A surface that mixes oily side chains with charged ones poses a chemical problem: a binder can gain by covering nonpolar groups, but it pays for every charge it takes out of water without supplying a partner. The site considered here, formed by helices and a loop of the ribonuclease VapC from Pseudomonadota, is such a surface. The binder is a nanobody. All structures and changes in binding described here come from computation, not from experiment.

Target sequence: MIAADASSLSSFLAGEEGDDVEKLADALAQDLLRLPPVVVTEILTDPRIGKLAADRIGAIQLLDIEAGYWRRAGETRATLRRRGLKANVADALIAQSCIDHGVALITRDHDFRHFAKHCGLKLA

Starting nanobody: EVQLVESGGGLVQAGGSLGLSCSASGLIDLIRFMGWYRQAPGKQREFVARISRDGTTKYADTVKGRFTISRDNAKNTVYLQMNSLKPEDTAVYYCSSFFTTLYIYWGQGTLVTVSS

Predicted complex (target, then binder):
Amino acid sequence: MIAADASSLSSFLAGEEGDDVEKLADALAQDLLRLPPVVVTEILTDPRIGKLAADRIGAIQLLDIEAGYWRRAGETRATLRRRGLKANVADALIAQSCIDHGVALITRDHDFRHFAKHCGLKLA
Amino acid sequence: EVQLVESGGGLVQAGGSLGLSCSASGLIDLIRFMGWYRQAPGKQREFVARISRDGTTKYADTVKGRFTISRDNAKNTVYLQMNSLKPEDTAVYYCSSFFTTLYIYWGQGTLVTVSS
């Protein structure tokens, strides 16, 4: 299994190139892509998204929320905040989904590097 | 949705060459890129090559330098030229198309057999 955030999904939908787009393509072809639940909300927030893309995003299997997830995500975010590092709530929720399931994250958002360094997030 | 039709498979001796083609029809405006995967008996499907709408290509390490992917945008057709073929290249080759909407479509597959 492998996960992706909204930055890489949006780039794919926009026709952009990059290592993350290539990893996304391979994950889709092998049926390995799973989404953190909050990523679905983030990507569907774009009012310009077409019905086909919206339906496809809604059909991708999610990384299930496990017992204690919400508290762990808060603690994960607090770890970075104590170090004075940028850590918004949505990124902490995404990182925690990946950490809880032991899956790597496909992203082009550099802010996830802090979660990788300090919180056990694997980057793809 | 899109329909994919592969052709060009067959039997070839090691060291030989073979060309595959794949024509797309239907909702072709949504195709982000097209490519080839292959599956040998008892193995998982593996990436071979892909080409984006703008002509950017990517290859698996196992085929770099021997295989060339190309695209005729006017015909919505993708070609895979396979040179210096090895018995290990024996597989069913599947054409794939990736939509900008994250949908993937697959052809029926064409068998390539490389004899020693």

Residues are numbered sequentially along each chain, without an antibody numbering scheme. Replacements are always in the binder, and the residues they touch belong to the target. Each design is made from and compared with the baseline, the best design so far.

What does D54G do to CDR2, where Asp54 sits near the like charge of the target's Glu17?

Prediction: Binding is about unchanged, and the baseline stays. Gly54 has no lasting contact. The binder's Thr56 now hydrogen-bonds to Glu17, and the salt bridge to the target's Glu22 passes from Lys58 to Arg50. Any relief from repulsion appears small or offset.

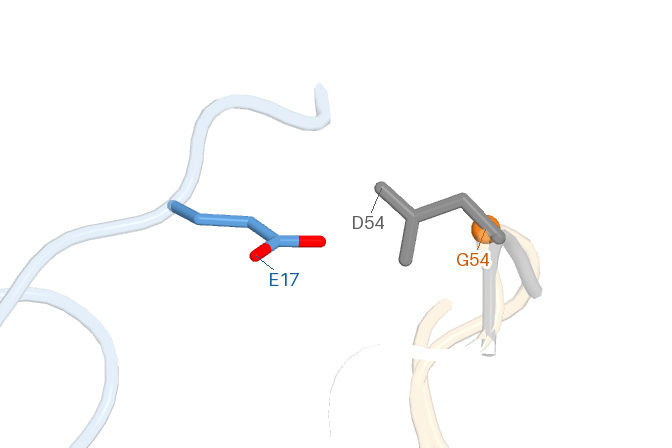
D54G beside Glu17, with the old side chain in gray, the new in orange and target residues in blue. Each close-up shows one of several predicted models, with close polar atoms joined by dashes; some don't hold up in repeat predictions, and the text doesn't count them.

How do F33Q, L102I and I104V fare together? Phe33 in CDR1 rests against the target's Phe12 and Ala25. In CDR3, Leu102 nestles among Leu9, Phe12, Leu13, Leu28 and Ile57, with a backbone hydrogen bond to Arg56, while Ile104 touches Leu28 and Ala29.

Prediction: This design is a poorer predicted binder. Gln33 trades its nonpolar contacts for a hydrogen bond to Glu22, Ile102 misses Leu9, and Val104 keeps only Leu28. Looser packing may be responsible, but no single replacement can be blamed.

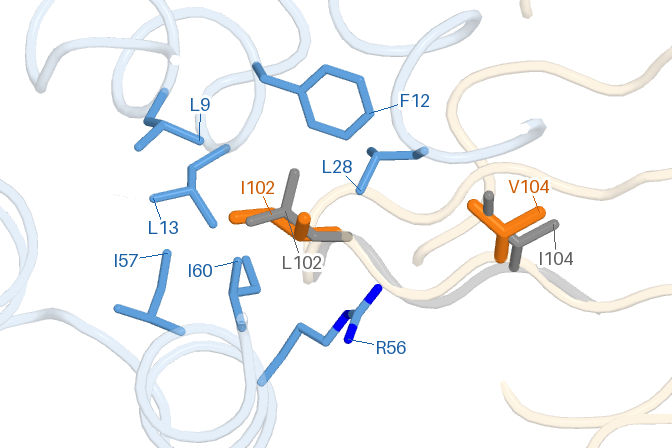
L102I and I104V with target residues including Leu9, Phe12, Leu13 and Leu28.

What follows from K58N, F99L and T100V? Lys58 in CDR2 forms a salt bridge with the target's Glu22. In CDR3, Phe99 only grazes Phe12, and Thr100 grazes Phe12 and Leu13.

Prediction: The trio outperforms the start in silico and becomes the baseline. Asn58 still touches Glu22, without the salt bridge, and Leu99 and Val100 remain marginal. These contacts do not explain the gain.

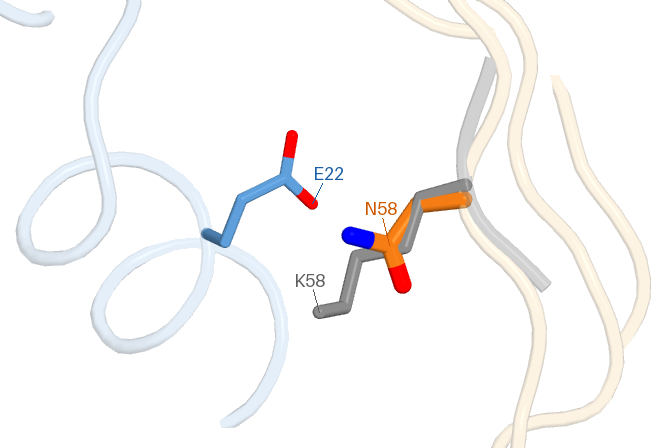
K58N beside the target's Glu22.

What happens with F33V, N58Q and I104Y? In the new baseline, Phe33 meets the target's Phe12 and Ala25, Asn58 meets Glu22, and Ile104 meets Ala29.

Prediction: The result is a far poorer predicted binder. Val33 loses touch with the target, Gln58 adds a hydrogen bond to Glu22, and Tyr104 stays against Ala29. The backbone hydrogen bond from framework Arg45 to the target's Gln30 disappears. The bulky tyrosine may displace the binder, though it is not tested alone.

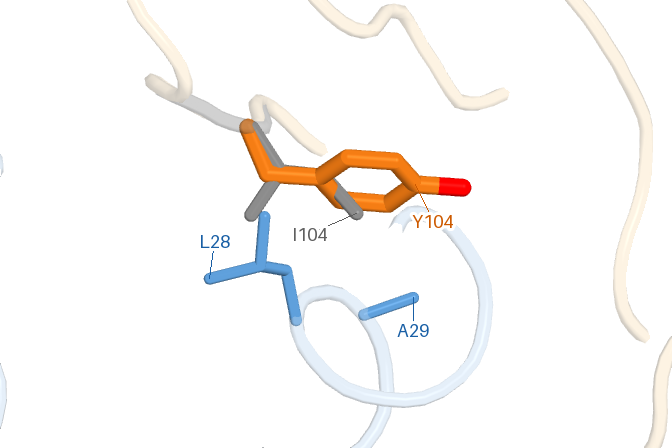
I104Y beside the target's Leu28 and Ala29.

What about R32I, R50K and F98L? Arg32 in CDR1 lies against the target's Phe12 and Gly15, hydrogen-bonds to the backbone of Phe12 and Glu16, and pairs with Glu17. Arg50 in CDR2 bridges to Glu22 and Asp26, and Phe98 in CDR3 covers Ala25 and Ala29.

Prediction: In silico, the combination underperforms. Ile32 retains only Phe12, Lys50 keeps a salt bridge only to Asp26, and Leu98 shifts to Phe12, Ala25 and Leu28. The lost polar interactions are a plausible cause.

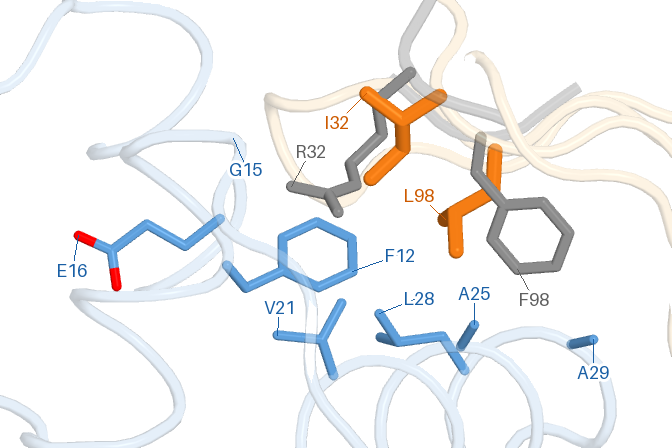
R32I and F98L with target residues including Phe12, Gly15, Ala25 and Leu28.

What is the effect of Y103T in CDR3, where Tyr103 leans on the target's Leu52 and Arg56?

Prediction: Threonine makes a poorer predicted binder. It leaves Leu52 and scarcely reaches Arg56, which suggests that the ring supplies useful coverage of this helix.

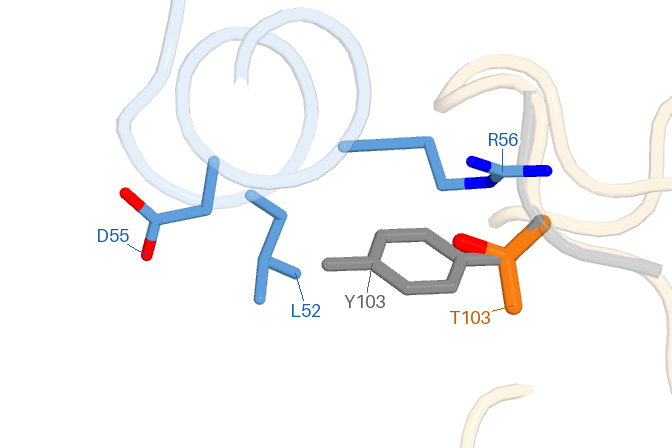
Y103T near the target's Leu52, Asp55 and Arg56.

How does R32V fare on its own, given that Arg32 engages the target's Phe12 and the loop from Gly15 to Glu17?

Prediction: The design underperforms the baseline in silico. Val32 touches only Phe12, and the binder's neighboring Phe33 loses Phe12 and Ala25. Valine is probably too short to reach the loop.

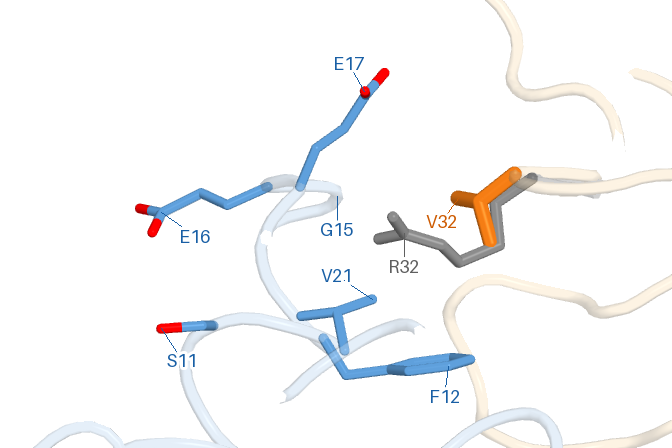
R32V with the target's Phe12, Gly15, Glu16 and Glu17.

What does F33Y change, adding a hydroxyl to the ring that touches the target's Phe12 and Ala25?

Prediction: The two are about level in silico, so phenylalanine stays. Tyr33 keeps Ala25, gives up Phe12 and hydrogen-bonds to Glu17, apparently an even exchange.

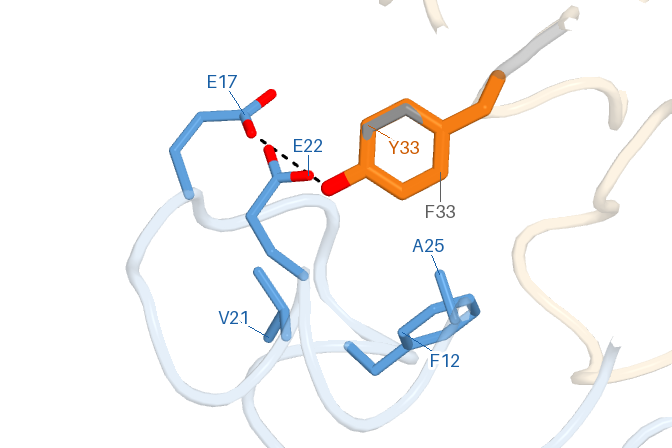
F33Y with target residues including Phe12, Glu17 and Ala25.

And F33T, which puts a small polar side chain in place of that ring against Phe12 and Ala25?

Prediction: Binding again holds about steady, and the baseline is unchanged. Thr33 makes no persistent contact, so the ring seems to contribute little overall. This also makes the similarly sized Val33 a less likely explanation for the earlier large loss.

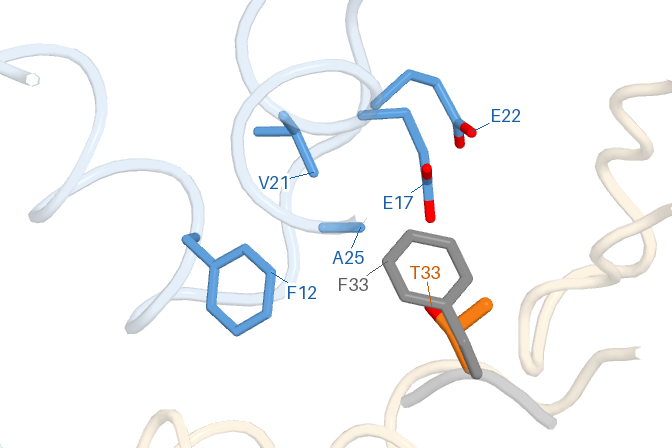
F33T with target residues including Phe12, Glu22 and Ala25.

What comes of L102D, at the CDR3 position surrounded by the target's Leu9, Phe12, Leu13, Leu28 and Ile57?

Prediction: It underperforms by a wide margin in silico. The complex cannot be modelled reliably, so no new contacts can be assigned. A carboxylate in this oily pocket would probably lose its water without finding adequate partners.

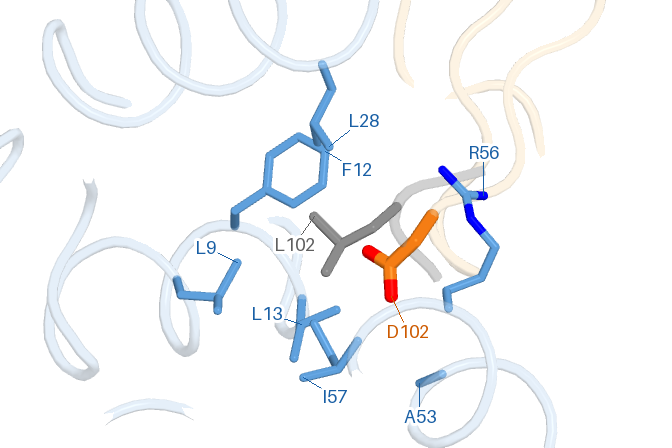
L102D with target residues including Leu9, Phe12, Leu13, Leu28 and Ile57.

How do R32K, N58L and Y103A combine? Arg32 engages the target's Phe12 and the adjoining loop, Asn58 touches Glu22, and Tyr103 covers Leu52 and Arg56.

Prediction: Together they give a poorer predicted binder. Lys32 touches Phe12 and hydrogen-bonds to the backbone of Gly15 and Glu16, but lacks the Glu17 salt bridge. Leu58 still meets Glu22, while Ala103 only brushes Arg56. Losing the tyrosine could account for this, as with Y103T, but the effects are not separated.

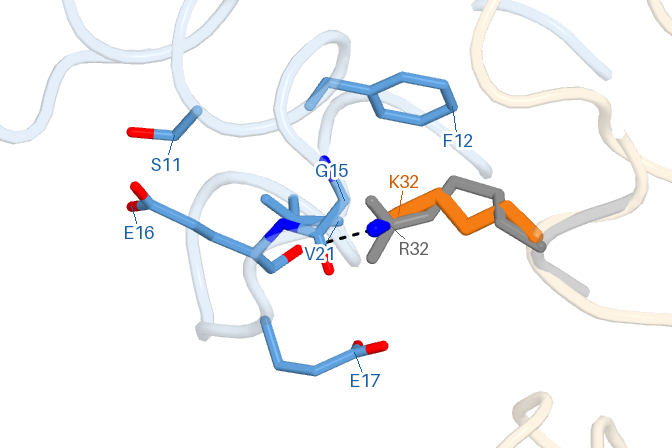
R32K with the target's Phe12, Gly15, Glu16 and Glu17.

What does L102V do, placing a smaller nonpolar residue where Leu102 meets the target's Leu9, Phe12, Leu13, Leu28 and Ile57?

Prediction: The valine design is a much poorer predicted binder. Val102 keeps the backbone hydrogen bond to Arg56 and touches Phe12, Leu13, Leu28 and Arg56, but misses Leu9 and Ile57. The pocket seems to need leucine's length and shape as well as its hydrophobicity.

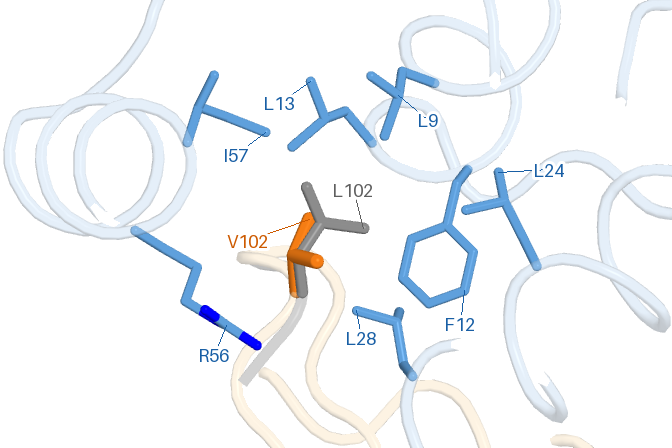
L102V with target residues including Leu9, Phe12, Leu28 and Ile57.

What is the effect of R50Y, where Arg50 forms salt bridges with the target's Glu22 and Asp26?

Prediction: Tyrosine underperforms arginine in silico. It lies against Glu22 and hydrogen-bonds to it, but leaves Asp26. A neutral hydroxyl is likely a weak substitute for a positive group spanning both carboxylates.

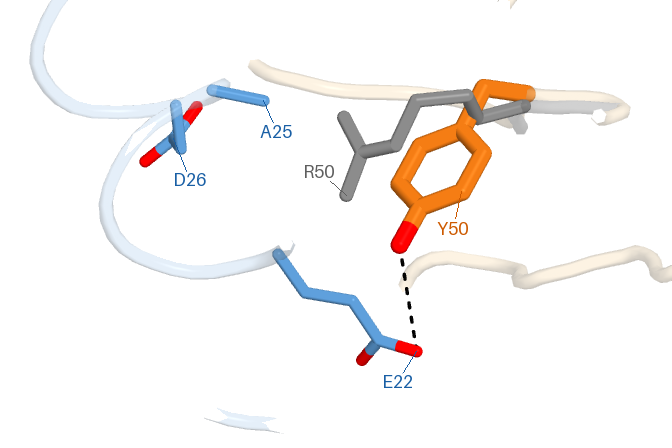
R50Y with the target's Glu22, Ala25 and Asp26.

How does R32F fare, given Arg32's contacts with the target's Phe12 and Gly15, its hydrogen bonds to the backbone and its salt bridge to Glu17?

Prediction: This is a better predicted binder, and it becomes the baseline. Phe32 gives up the polar interactions but lies across Phe12, Gly15, Glu16 and Val21. A broad, flat side chain appears to suit this patch, and a ring avoids the cost of stripping water from a charge.

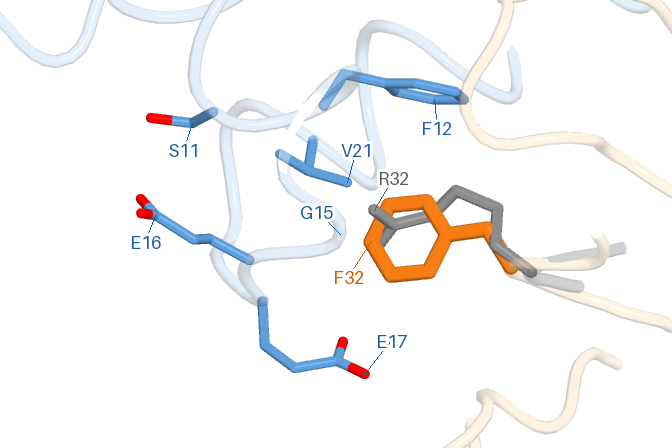
R32F with the target's Phe12, Gly15, Glu16 and Val21.

What does I104V do alone, where Ile104 touches the target's Leu28 and Ala29?

Prediction: It outperforms the baseline in silico and is carried forward. Val104 touches only Leu28, while the binder's Phe33 gains contact with Glu22 and Arg50 with Ala25. The smaller side chain may let the binder settle against this helix. The earlier loss involving I104V thus more likely came from F33Q or L102I, although the baseline has since changed.

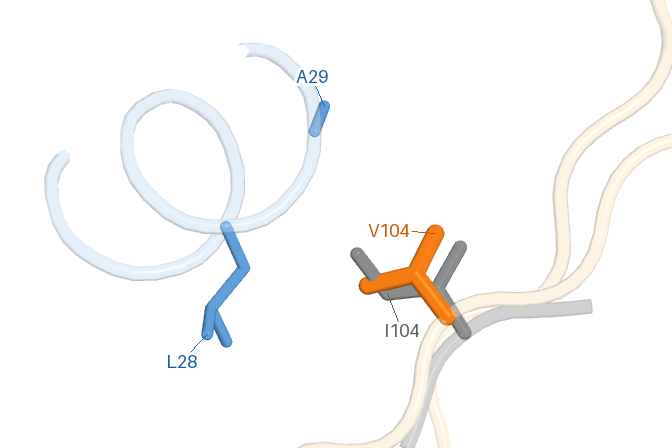
I104V beside the target's Leu28 and Ala29.

What follows from L30F, F32I and T101S? In CDR1, Leu30 skims the target's Leu52, and Phe32 covers Phe12, Gly15, Glu16 and Val21. Thr101 in CDR3 meets Leu52 and Ala53.

Prediction: The set yields a poorer predicted binder. Phe30 finds no regular partner, Ile32 keeps only Phe12, and Ser101 preserves threonine's contacts. Reduced coverage at position 32 is the likeliest cause, though it is not isolated here.

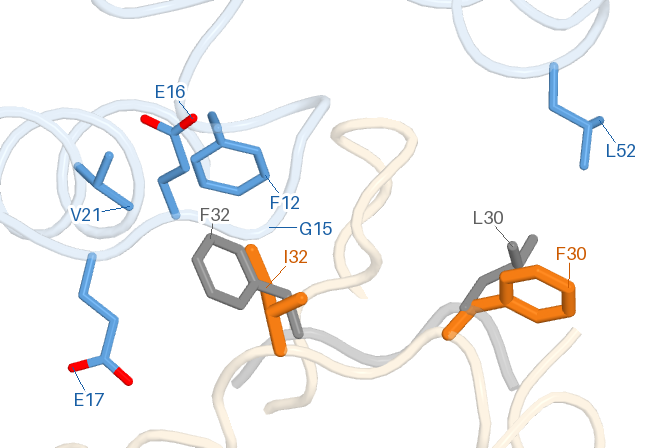
F32I and L30F with target residues including Phe12, Val21 and Leu52.

What happens with F32A alone, removing the ring that spans the target's Phe12, Gly15, Glu16 and Val21?

Prediction: Alanine underperforms in silico. It makes no sustained contact, and the binder's Phe33 loses Glu22 and Ala25. The ring may both cover the patch and help seat CDR1.

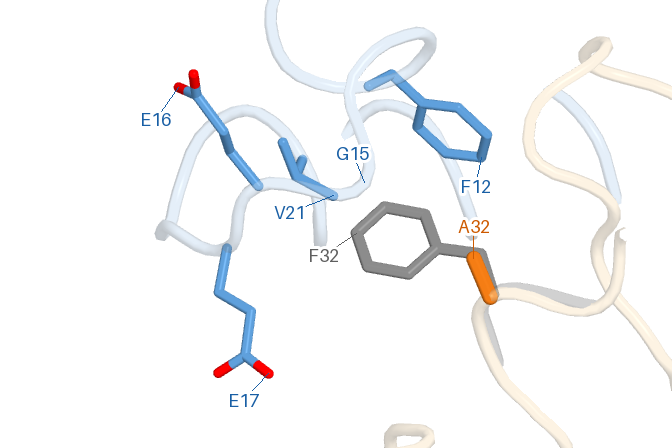
F32A with the target's Phe12, Gly15, Glu16 and Val21.

What does L102S do, putting a small, uncharged polar group where Leu102 contacts the target's Leu9, Phe12, Leu13, Leu28 and Ile57?

Prediction: Serine makes a far poorer predicted binder, with no dependable model of the complex. Taken with aspartate and valine, this suggests that failing to fill the pocket is costly even without a charge.

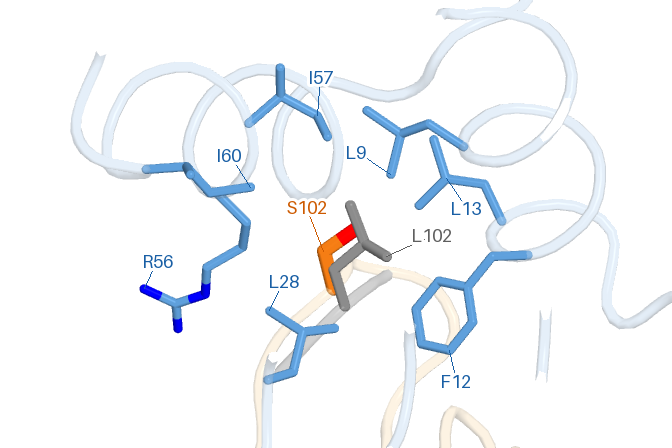
L102S with target residues including Leu9, Phe12, Leu13, Leu28 and Ile57.

How does F32A fare alongside F98I and T101V? Phe32 covers the target's Phe12, Gly15, Glu16 and Val21, Phe98 touches Ala25 and Ala29, and Thr101 touches Leu52 and Ala53.

Prediction: The design roughly matches the baseline in silico and is not adopted. Ala32 again has no lasting contact, but Ile98 meets Phe12 and Ala25, Val101 keeps Leu52 and Ala53, and the binder's Phe33 regains Phe12. Since F32A alone is unfavorable, the CDR3 replacements appear to compensate, perhaps by covering Phe12 another way; neither can be credited individually.

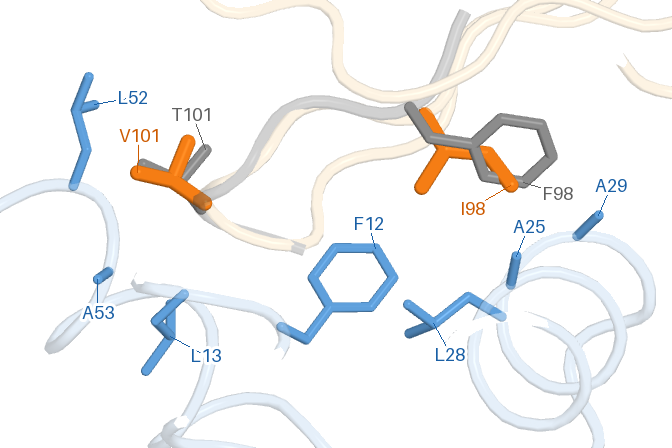
T101V and F98I with target residues including Phe12, Ala25, Leu52 and Ala53.

The best design overall carries R32F, K58N, F99L, T100V and I104V. It is a far better predicted binder than the start, and its interface is modelled with confidence.

Final nanobody: EVQLVESGGGLVQAGGSLGLSCSASGLIDLIFFMGWYRQAPGKQREFVARISRDGTTNYADTVKGRFTISRDNAKNTVYLQMNSLKPEDTAVYYCSSFLVTLYVYWGQGTLVTVSS

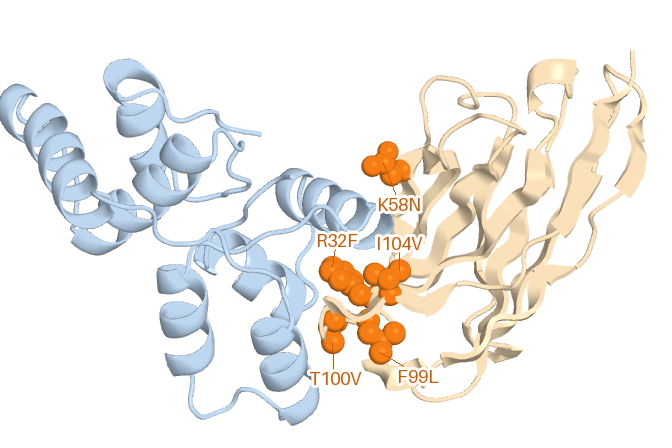
The whole final complex, with the target in pale blue, the binder in pale orange and side chains that differ from the start as orange spheres.

Above all, the predictions favor leucine at binder position 102, filling the target's pocket of Leu9, Phe12, Leu13, Leu28 and Ile57. They also favor phenylalanine at 32 over Phe12 and the adjoining loop, arginine at 50 pairing with Glu22 and Asp26, tyrosine at 103 over Leu52 and Arg56, and a compact valine at 104 against Leu28. Asn58, Leu99 and Val100 are favored only as a group. Position 33 tolerates tyrosine or threonine, and removing the charge at 54 makes little difference. The binder's Tyr37, Arg45 and Trp106 add framework contacts around the target's Asp26, Ala29 and Gln30, but are never varied.

The predictions argue most strongly against a shorter, polar or charged residue at 102. They also disfavor shrinking position 32 without compensating packing, shortening 103, neutralizing 50 and, less certainly, adding bulk at 104. What this target appears to want is well-fitted nonpolar coverage around Phe12 and Leu28, with a positive charge facing Glu22 and Asp26.